Biochemist: The target is a chitin-binding type-2 domain-containing protein from Streptomyces, possibly just one domain of it: MTFLRNAAAAAAIAITTLAGLAAPAGADPAPKTAEAQATSTDGQSKTSTAGLSSSLFANTPVQRASSSAKPELAAANCWNGRTSGGRNFFMTCRARSYHVYVDCTNGRHLFPETFSGQWNFRLTCPAGTRAVWGGSW

The starting design is a 69-residue minibinder: NEREEAERILDRIDEIQDRIFDILLALVKLESSSRSSSVKRRIKRARRHLVSRLEELGDLAQEIIRANQ

Where do they meet?

Structural biologist: All the structures and binding effects here are predicted, not measured. Two binder helices lie against target strands and loops. On helix 1, D14 and Q17 engage target R82, D18 and D22 form salt bridges with target R122, and F21 nestles among target Q37, F90 and N120 to R122. Helix 2 runs past target T39 to G43, N120 and N80, reaching the S67 to A69 loop. Residues belong to the binder unless I assign them to the target.

Biochemist: If Q17E and D22Y go into the binder, is the complex more or less stable?

Structural biologist: Far less stable, by prediction. Q17 originally hydrogen-bonds to target R82 and D22 pairs with target R122, but the mutant has no reliable pose. Tyrosine cannot keep that salt bridge, which may matter, although either substitution could be responsible.

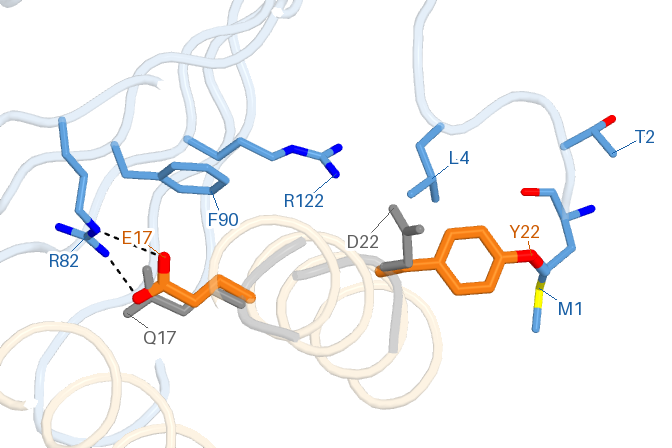
Q17E and D22Y with target R82, F90 and R122, showing old side chains in gray, new ones in orange and target residues in blue. These views use one predicted model apiece and draw its polar contacts as dashes; the description keeps to bonds found in a majority of the models.

Biochemist: My colleague thinks D18W with R48I binds more poorly than the current lead, our starting design. Is that true?

Structural biologist: Yes, predicted binding is much poorer. D18 hydrogen-bonds to target N88 and holds target R122 through a salt bridge and a backbone hydrogen bond, while R48 rests against target D42. The mutant cannot be placed with confidence. A bulky, uncharged tryptophan probably suits that polar network badly.

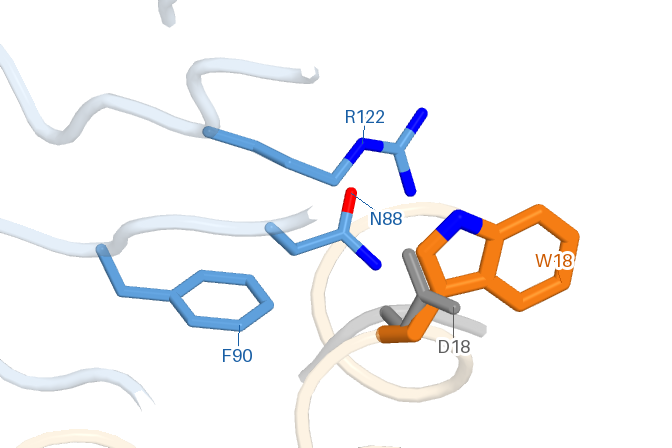
D18W with target N88, F90 and R122.

Biochemist: True or false: F21I with Q62N outperforms the current lead.

Structural biologist: False, it is expected to underperform badly, and no dependable pose emerges. Isoleucine lacks the broad ring that F21 sets in the middle of the site. Asparagine may be too short for the hydrogen bonds Q62 makes to target N80 and the backbone of target S67 and A69.

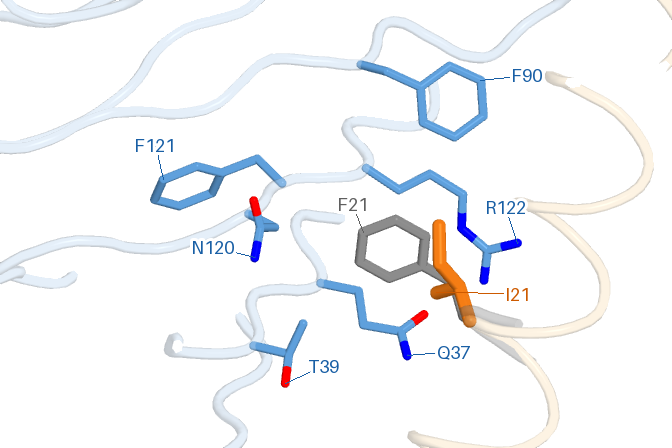
F21I laid onto the earlier pose, with target Q37, F90, N120 and R122.

Biochemist: What do D18L and L24I do to the strength of the complex?

Structural biologist: They weaken it greatly in the model, leaving the pose uncertain. L24 ordinarily touches target T39, but I suspect position 18 more. Leucine roughly resembles aspartate in shape, yet its side chain cannot bond to target N88 or R122.

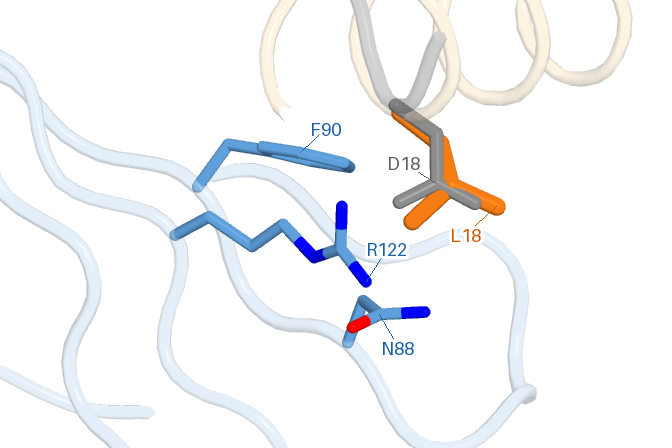
D18L with target N88, F90 and R122.

Biochemist: What's the verdict on L24V with E55R?

Structural biologist: Unfavourable, with far weaker predicted binding and no trustworthy pose. Valine shortens the side chain beside target T39. On helix 2, E55 hydrogen-bonds to target T41 and N120, and arginine, longer and oppositely charged, is unlikely to reproduce those bonds.

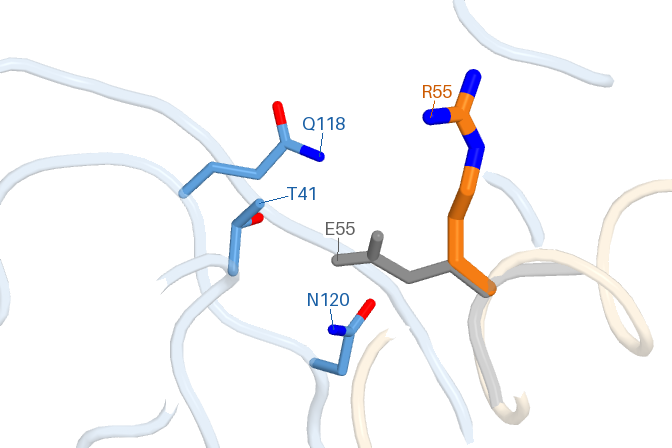
E55R laid onto the earlier pose, with target T41, Q118 and N120.

Biochemist: With L24I and R47Q, would the complex be more or less stable?

Structural biologist: Less stable, as computed. I24 keeps the contact with target T39, but Q47 only grazes target G43, whose backbone R47 hydrogen-bonds. Arginine's reach may therefore count. Elsewhere, L54 leaves target N120 and Q62 loses its bond to target A69.

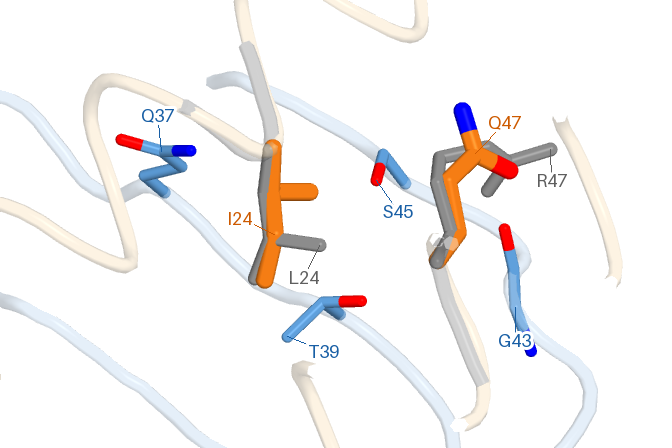
L24I and R47Q with target T39 and G43, the old binder laid onto the new pose.

Biochemist: Is my colleague right that D18E with E55D binds more poorly than the current lead?

Structural biologist: Yes, far more poorly in the prediction. Both charges survive, but the binder shifts. E18 touches target F3 and keeps the backbone bond to target R122, while losing the salt bridge and the bond to target N88. D55 bonds to target N80 instead of T41 and N120, and D14 loses its salt bridge to target R82. Side-chain length apparently matters as well as charge.

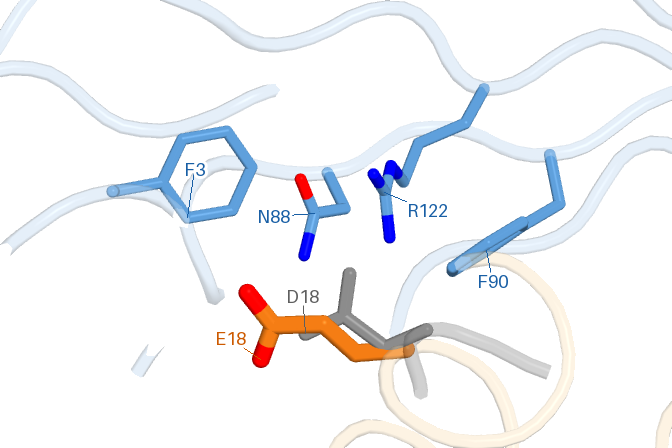
D18E with target F3, N88, F90 and R122.

Biochemist: True or false: Q17Y with F21V beats the current lead.

Structural biologist: False, its modelled binding falls far short. Y17 lies against target R82 and F90 but gives up glutamine's hydrogen bond. Of the phenylalanine's partners, V21 retains only target R122. New contacts elsewhere, including D59 to target N80, seem unable to offset the emptied centre.

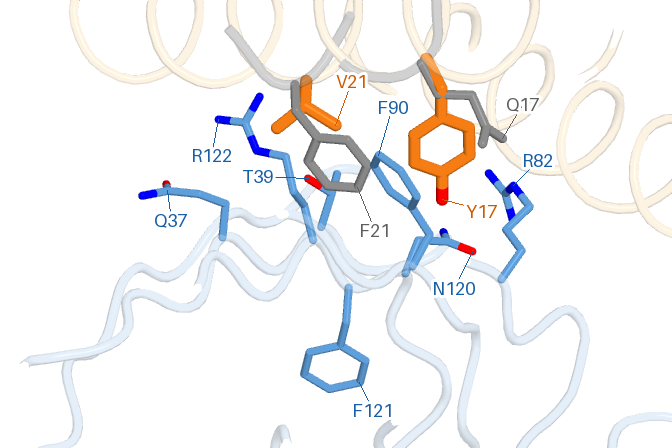
Q17Y and F21V with target Q37, R82, F90 and R122.

Biochemist: What do L25F and G58L do to the complex?

Structural biologist: They are predicted to strengthen it, and this mutant becomes the current lead. On helix 1, L25 hardly reaches target Q37 and T47, whereas F25 spreads across target Q37, A38, S45 and T47. Position 58 on helix 2 stays marginal, so the ring is the likelier contributor, though it is not isolated. Meanwhile Q17 trades its bond to target R82 for contact with target F90.

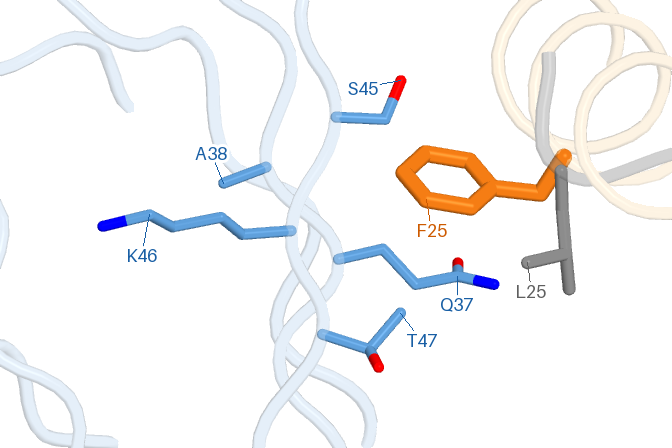
L25F with target Q37, A38, S45 and T47.

Biochemist: What's the verdict on F21L with V51I?

Structural biologist: Strongly unfavourable for predicted binding, with no convincing pose. Leucine remains hydrophobic but lacks the flat face F21 offers around target F90 and R122. Isoleucine also adds bulk where V51, on helix 2, meets target T39 and T41. Either could spoil the fit.

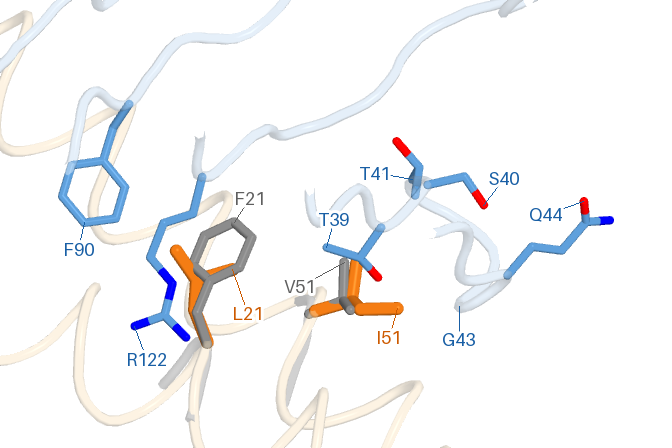
F21L and V51I laid onto the earlier pose, with target T39, T41, F90 and R122.

Biochemist: If R48F and L58V go in, is the complex more or less stable?

Structural biologist: Less stable, the prediction says. R48 lies against target D42, while F48 merely brushes target T41 and D42. V58 actually meets target N80 more fully than leucine does, so removing a positive charge beside the target's aspartate is a plausible cause.

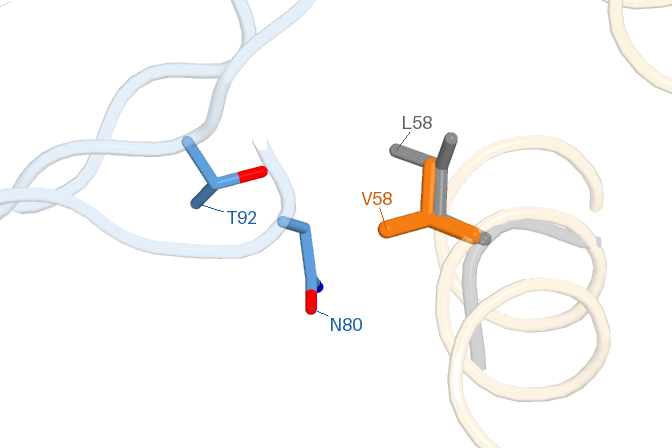
L58V with target N80 and T92, the old binder laid onto the new pose.

Biochemist: My colleague expects D14Q with F25Y to bind more poorly than the current lead. Do you agree?

Structural biologist: Yes, computed binding drops steeply. Q14 hydrogen-bonds to target R82 and touches target F90, but the salt bridge is gone. Y25 keeps target Q37 while losing A38, S45 and T47, perhaps because the added hydroxyl prevents the ring from sitting the same way.

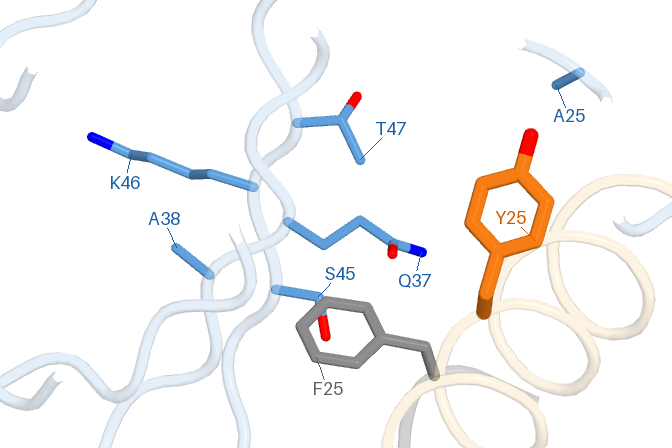
F25Y with target Q37, A38, S45 and T47.

Biochemist: True or false: D18Y with Q62L outperforms the current lead.

Structural biologist: False, it is predicted to do far worse, and its placement is unresolved. Tyrosine removes the charge facing target R122, and leucine cannot make Q62's side-chain hydrogen bond to target N80. Both spots probably prefer their original polar groups.

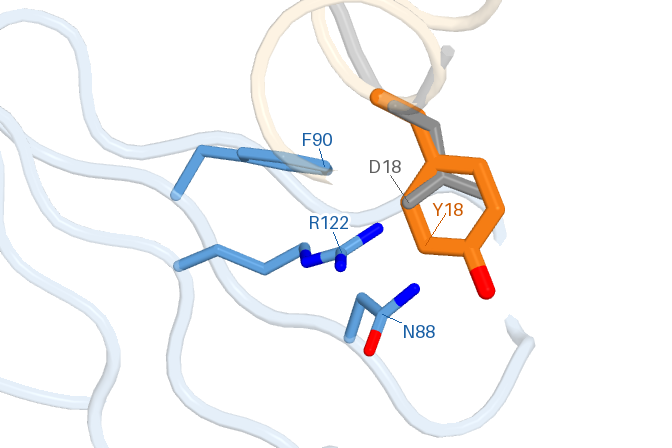
D18Y laid onto the earlier pose, with target N88, F90 and R122.

Biochemist: How do F21D and A61V affect the strength of the complex?

Structural biologist: They weaken it severely in the model, and no credible pose remains. A61, on helix 2, only skims target R82 in the current lead. Suspicion therefore falls on placing a small, charged aspartate where F21 is enclosed by target residues including F90 and F121.

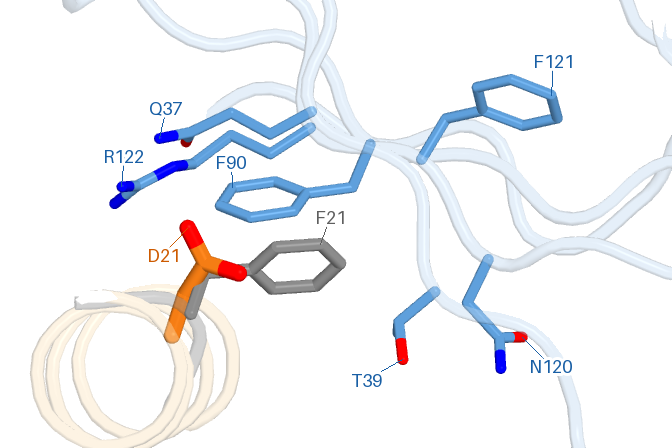
F21D laid onto the earlier pose, with target F90, N120, F121 and R122.

Biochemist: And the verdict on F21Y with F25Y?

Structural biologist: Unfavourable, with much weaker binding expected. Each ring gains only a hydroxyl, yet the mutant has no reliable pose. The target surfaces around F90 and Q37 may lack room or a bonding partner for those groups.

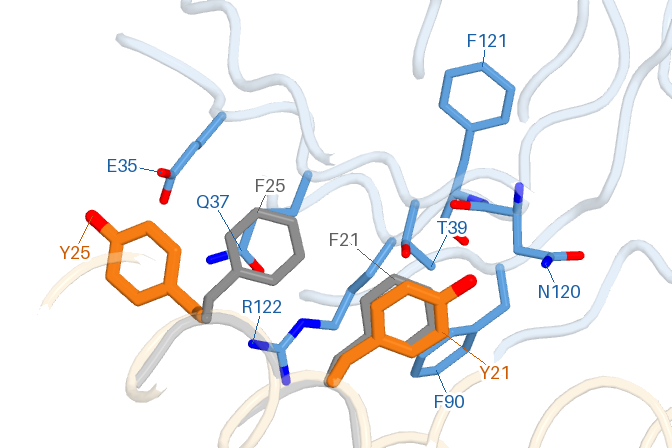
F21Y and F25Y laid onto the earlier pose, with target Q37, T39, F90 and R122.

Biochemist: Would F25Q with A61Y make the complex more or less stable?

Structural biologist: Much less stable, by prediction. Q25 retains only target Q37 from the patch F25 covers. Y61 gains contact with target R82, and the binder shifts, restoring Q17's bond to that arginine. Those gains apparently do not repay the lost packing, although Y61 could itself drive the shift.

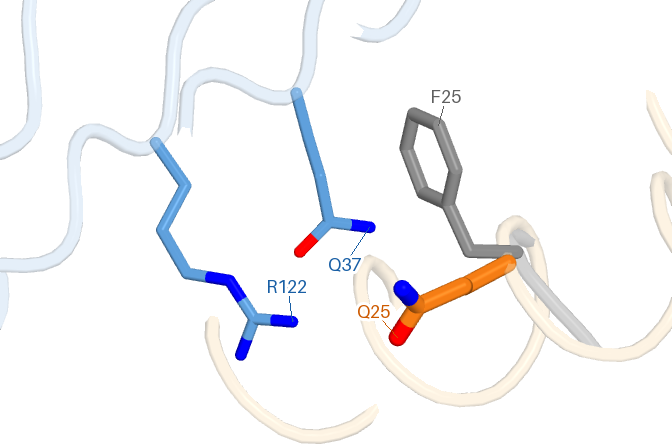
F25Q with target Q37 and R122, the old binder laid onto the new pose.

Biochemist: Is it true, as my colleague thinks, that F21N with V51K binds more poorly than the current lead?

Structural biologist: Yes, by a wide predicted margin, with no dependable pose. Asparagine is unlikely to fill the space F21 occupies beside target F90, and lysine brings a long, charged chain where valine fits against target T39 and T41.

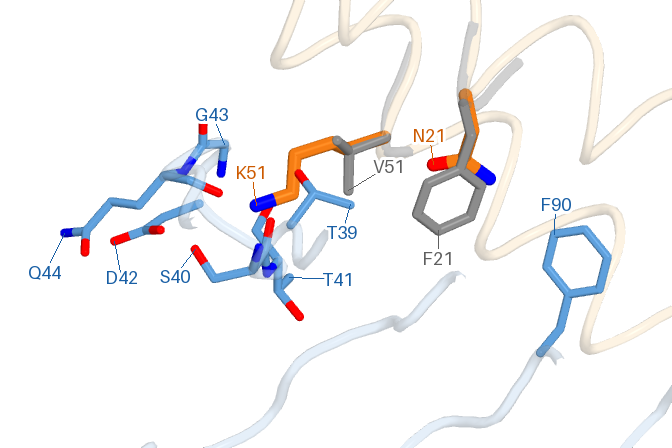
F21N and V51K laid onto the earlier pose, with target T39, T41 and F90.

Biochemist: True or false: Q17M with V51T outperforms the current lead.

Structural biologist: True, it is predicted to bind better, and both substitutions carry forward. M17 rests on target F90 as glutamine does, but offers the ring a less polar partner. T51, similar to valine in shape, still touches target T39 and adds a hydrogen bond to it. Either could help. D14 also gains target S84 and L58 settles against target N80, while F21 loses target N120.

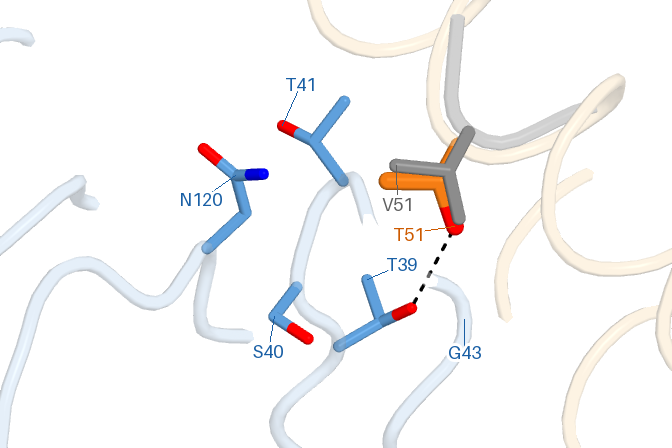
V51T with target T39, S40 and T41.

Biochemist: What do L24V and L58G do to the strength of the complex?

Structural biologist: They strengthen it in the model, giving a new current lead. V24 largely withdraws from target T39, and G58 gives up leucine's packing against target N80 and N120. The gains lie elsewhere: F21 regains target N120, F25 adds target K46, and K44 meets target G43. Smaller side chains may let the helices settle, but the local contacts alone do not explain the improvement.

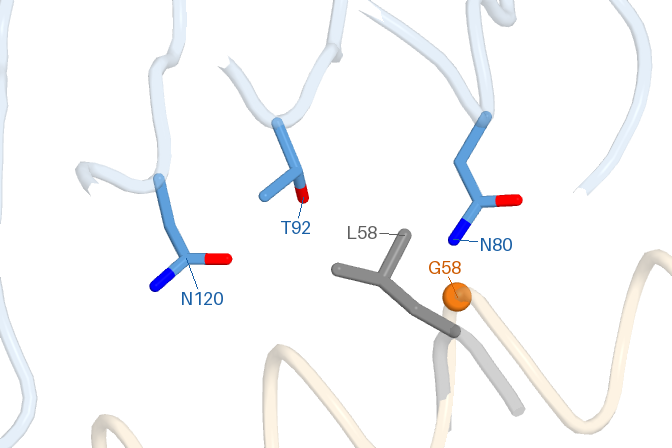
L58G with target N80, T92 and N120.

Biochemist: Which design comes out best overall?

Structural biologist: That mutant, with this sequence: NEREEAERILDRIDEIMDRIFDIVFALVKLESSSRSSSVKRRIKRARRHLTSRLEELGDLAQEIIRANQ

It carries Q17M, L24V, L25F and V51T, with position 58 back to its original glycine. Its predicted binding is far better than the starting design's, and its interface is modelled with confidence.

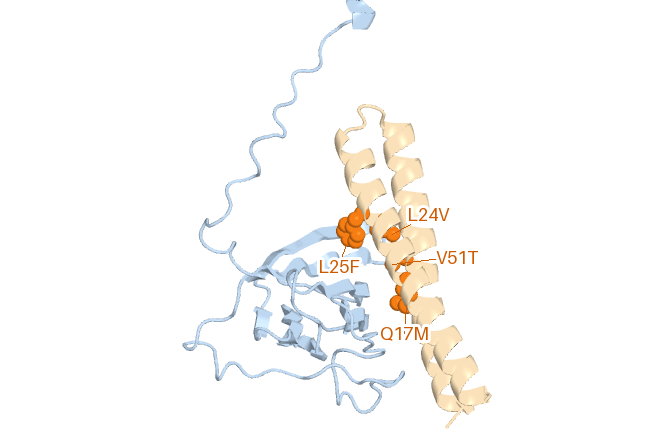
The whole final complex, with the target pale blue, the binder pale orange and side chains that differ from the start as orange spheres.

Biochemist: So what does this target want from a binder?

Structural biologist: The predictions favor two phenylalanines on helix 1: F21 among target Q37, T39, F90 and N120 to R122, and F25 across target Q37, A38 and S45 to T47. Around them they favor aspartates facing arginines, with D14 at target R82, and D18 and D22 at target R122. D18 also bonds to target N88, while M17 offers target F90 a flexible, nonpolar side chain.

Helix 2 is favored to supply mostly polar partners. R47 and R48 meet the target's T41 to G43 turn, a compact T51 bonds to target T39, E55 to target Q118 and N120, D59 to target N80, and Q62 to the backbone of target S67. Small residues suffice at 24 and 58.

Because the substitutions come in pairs, individual effects remain inferences. Still, every mutant replacing D18, F21 or F25 is predicted to bind far worse, even with a close relative such as glutamate for aspartate or tyrosine for phenylalanine. The predictions favor leaving those three alone, and avoiding changes that remove or shorten the charged side chains around them.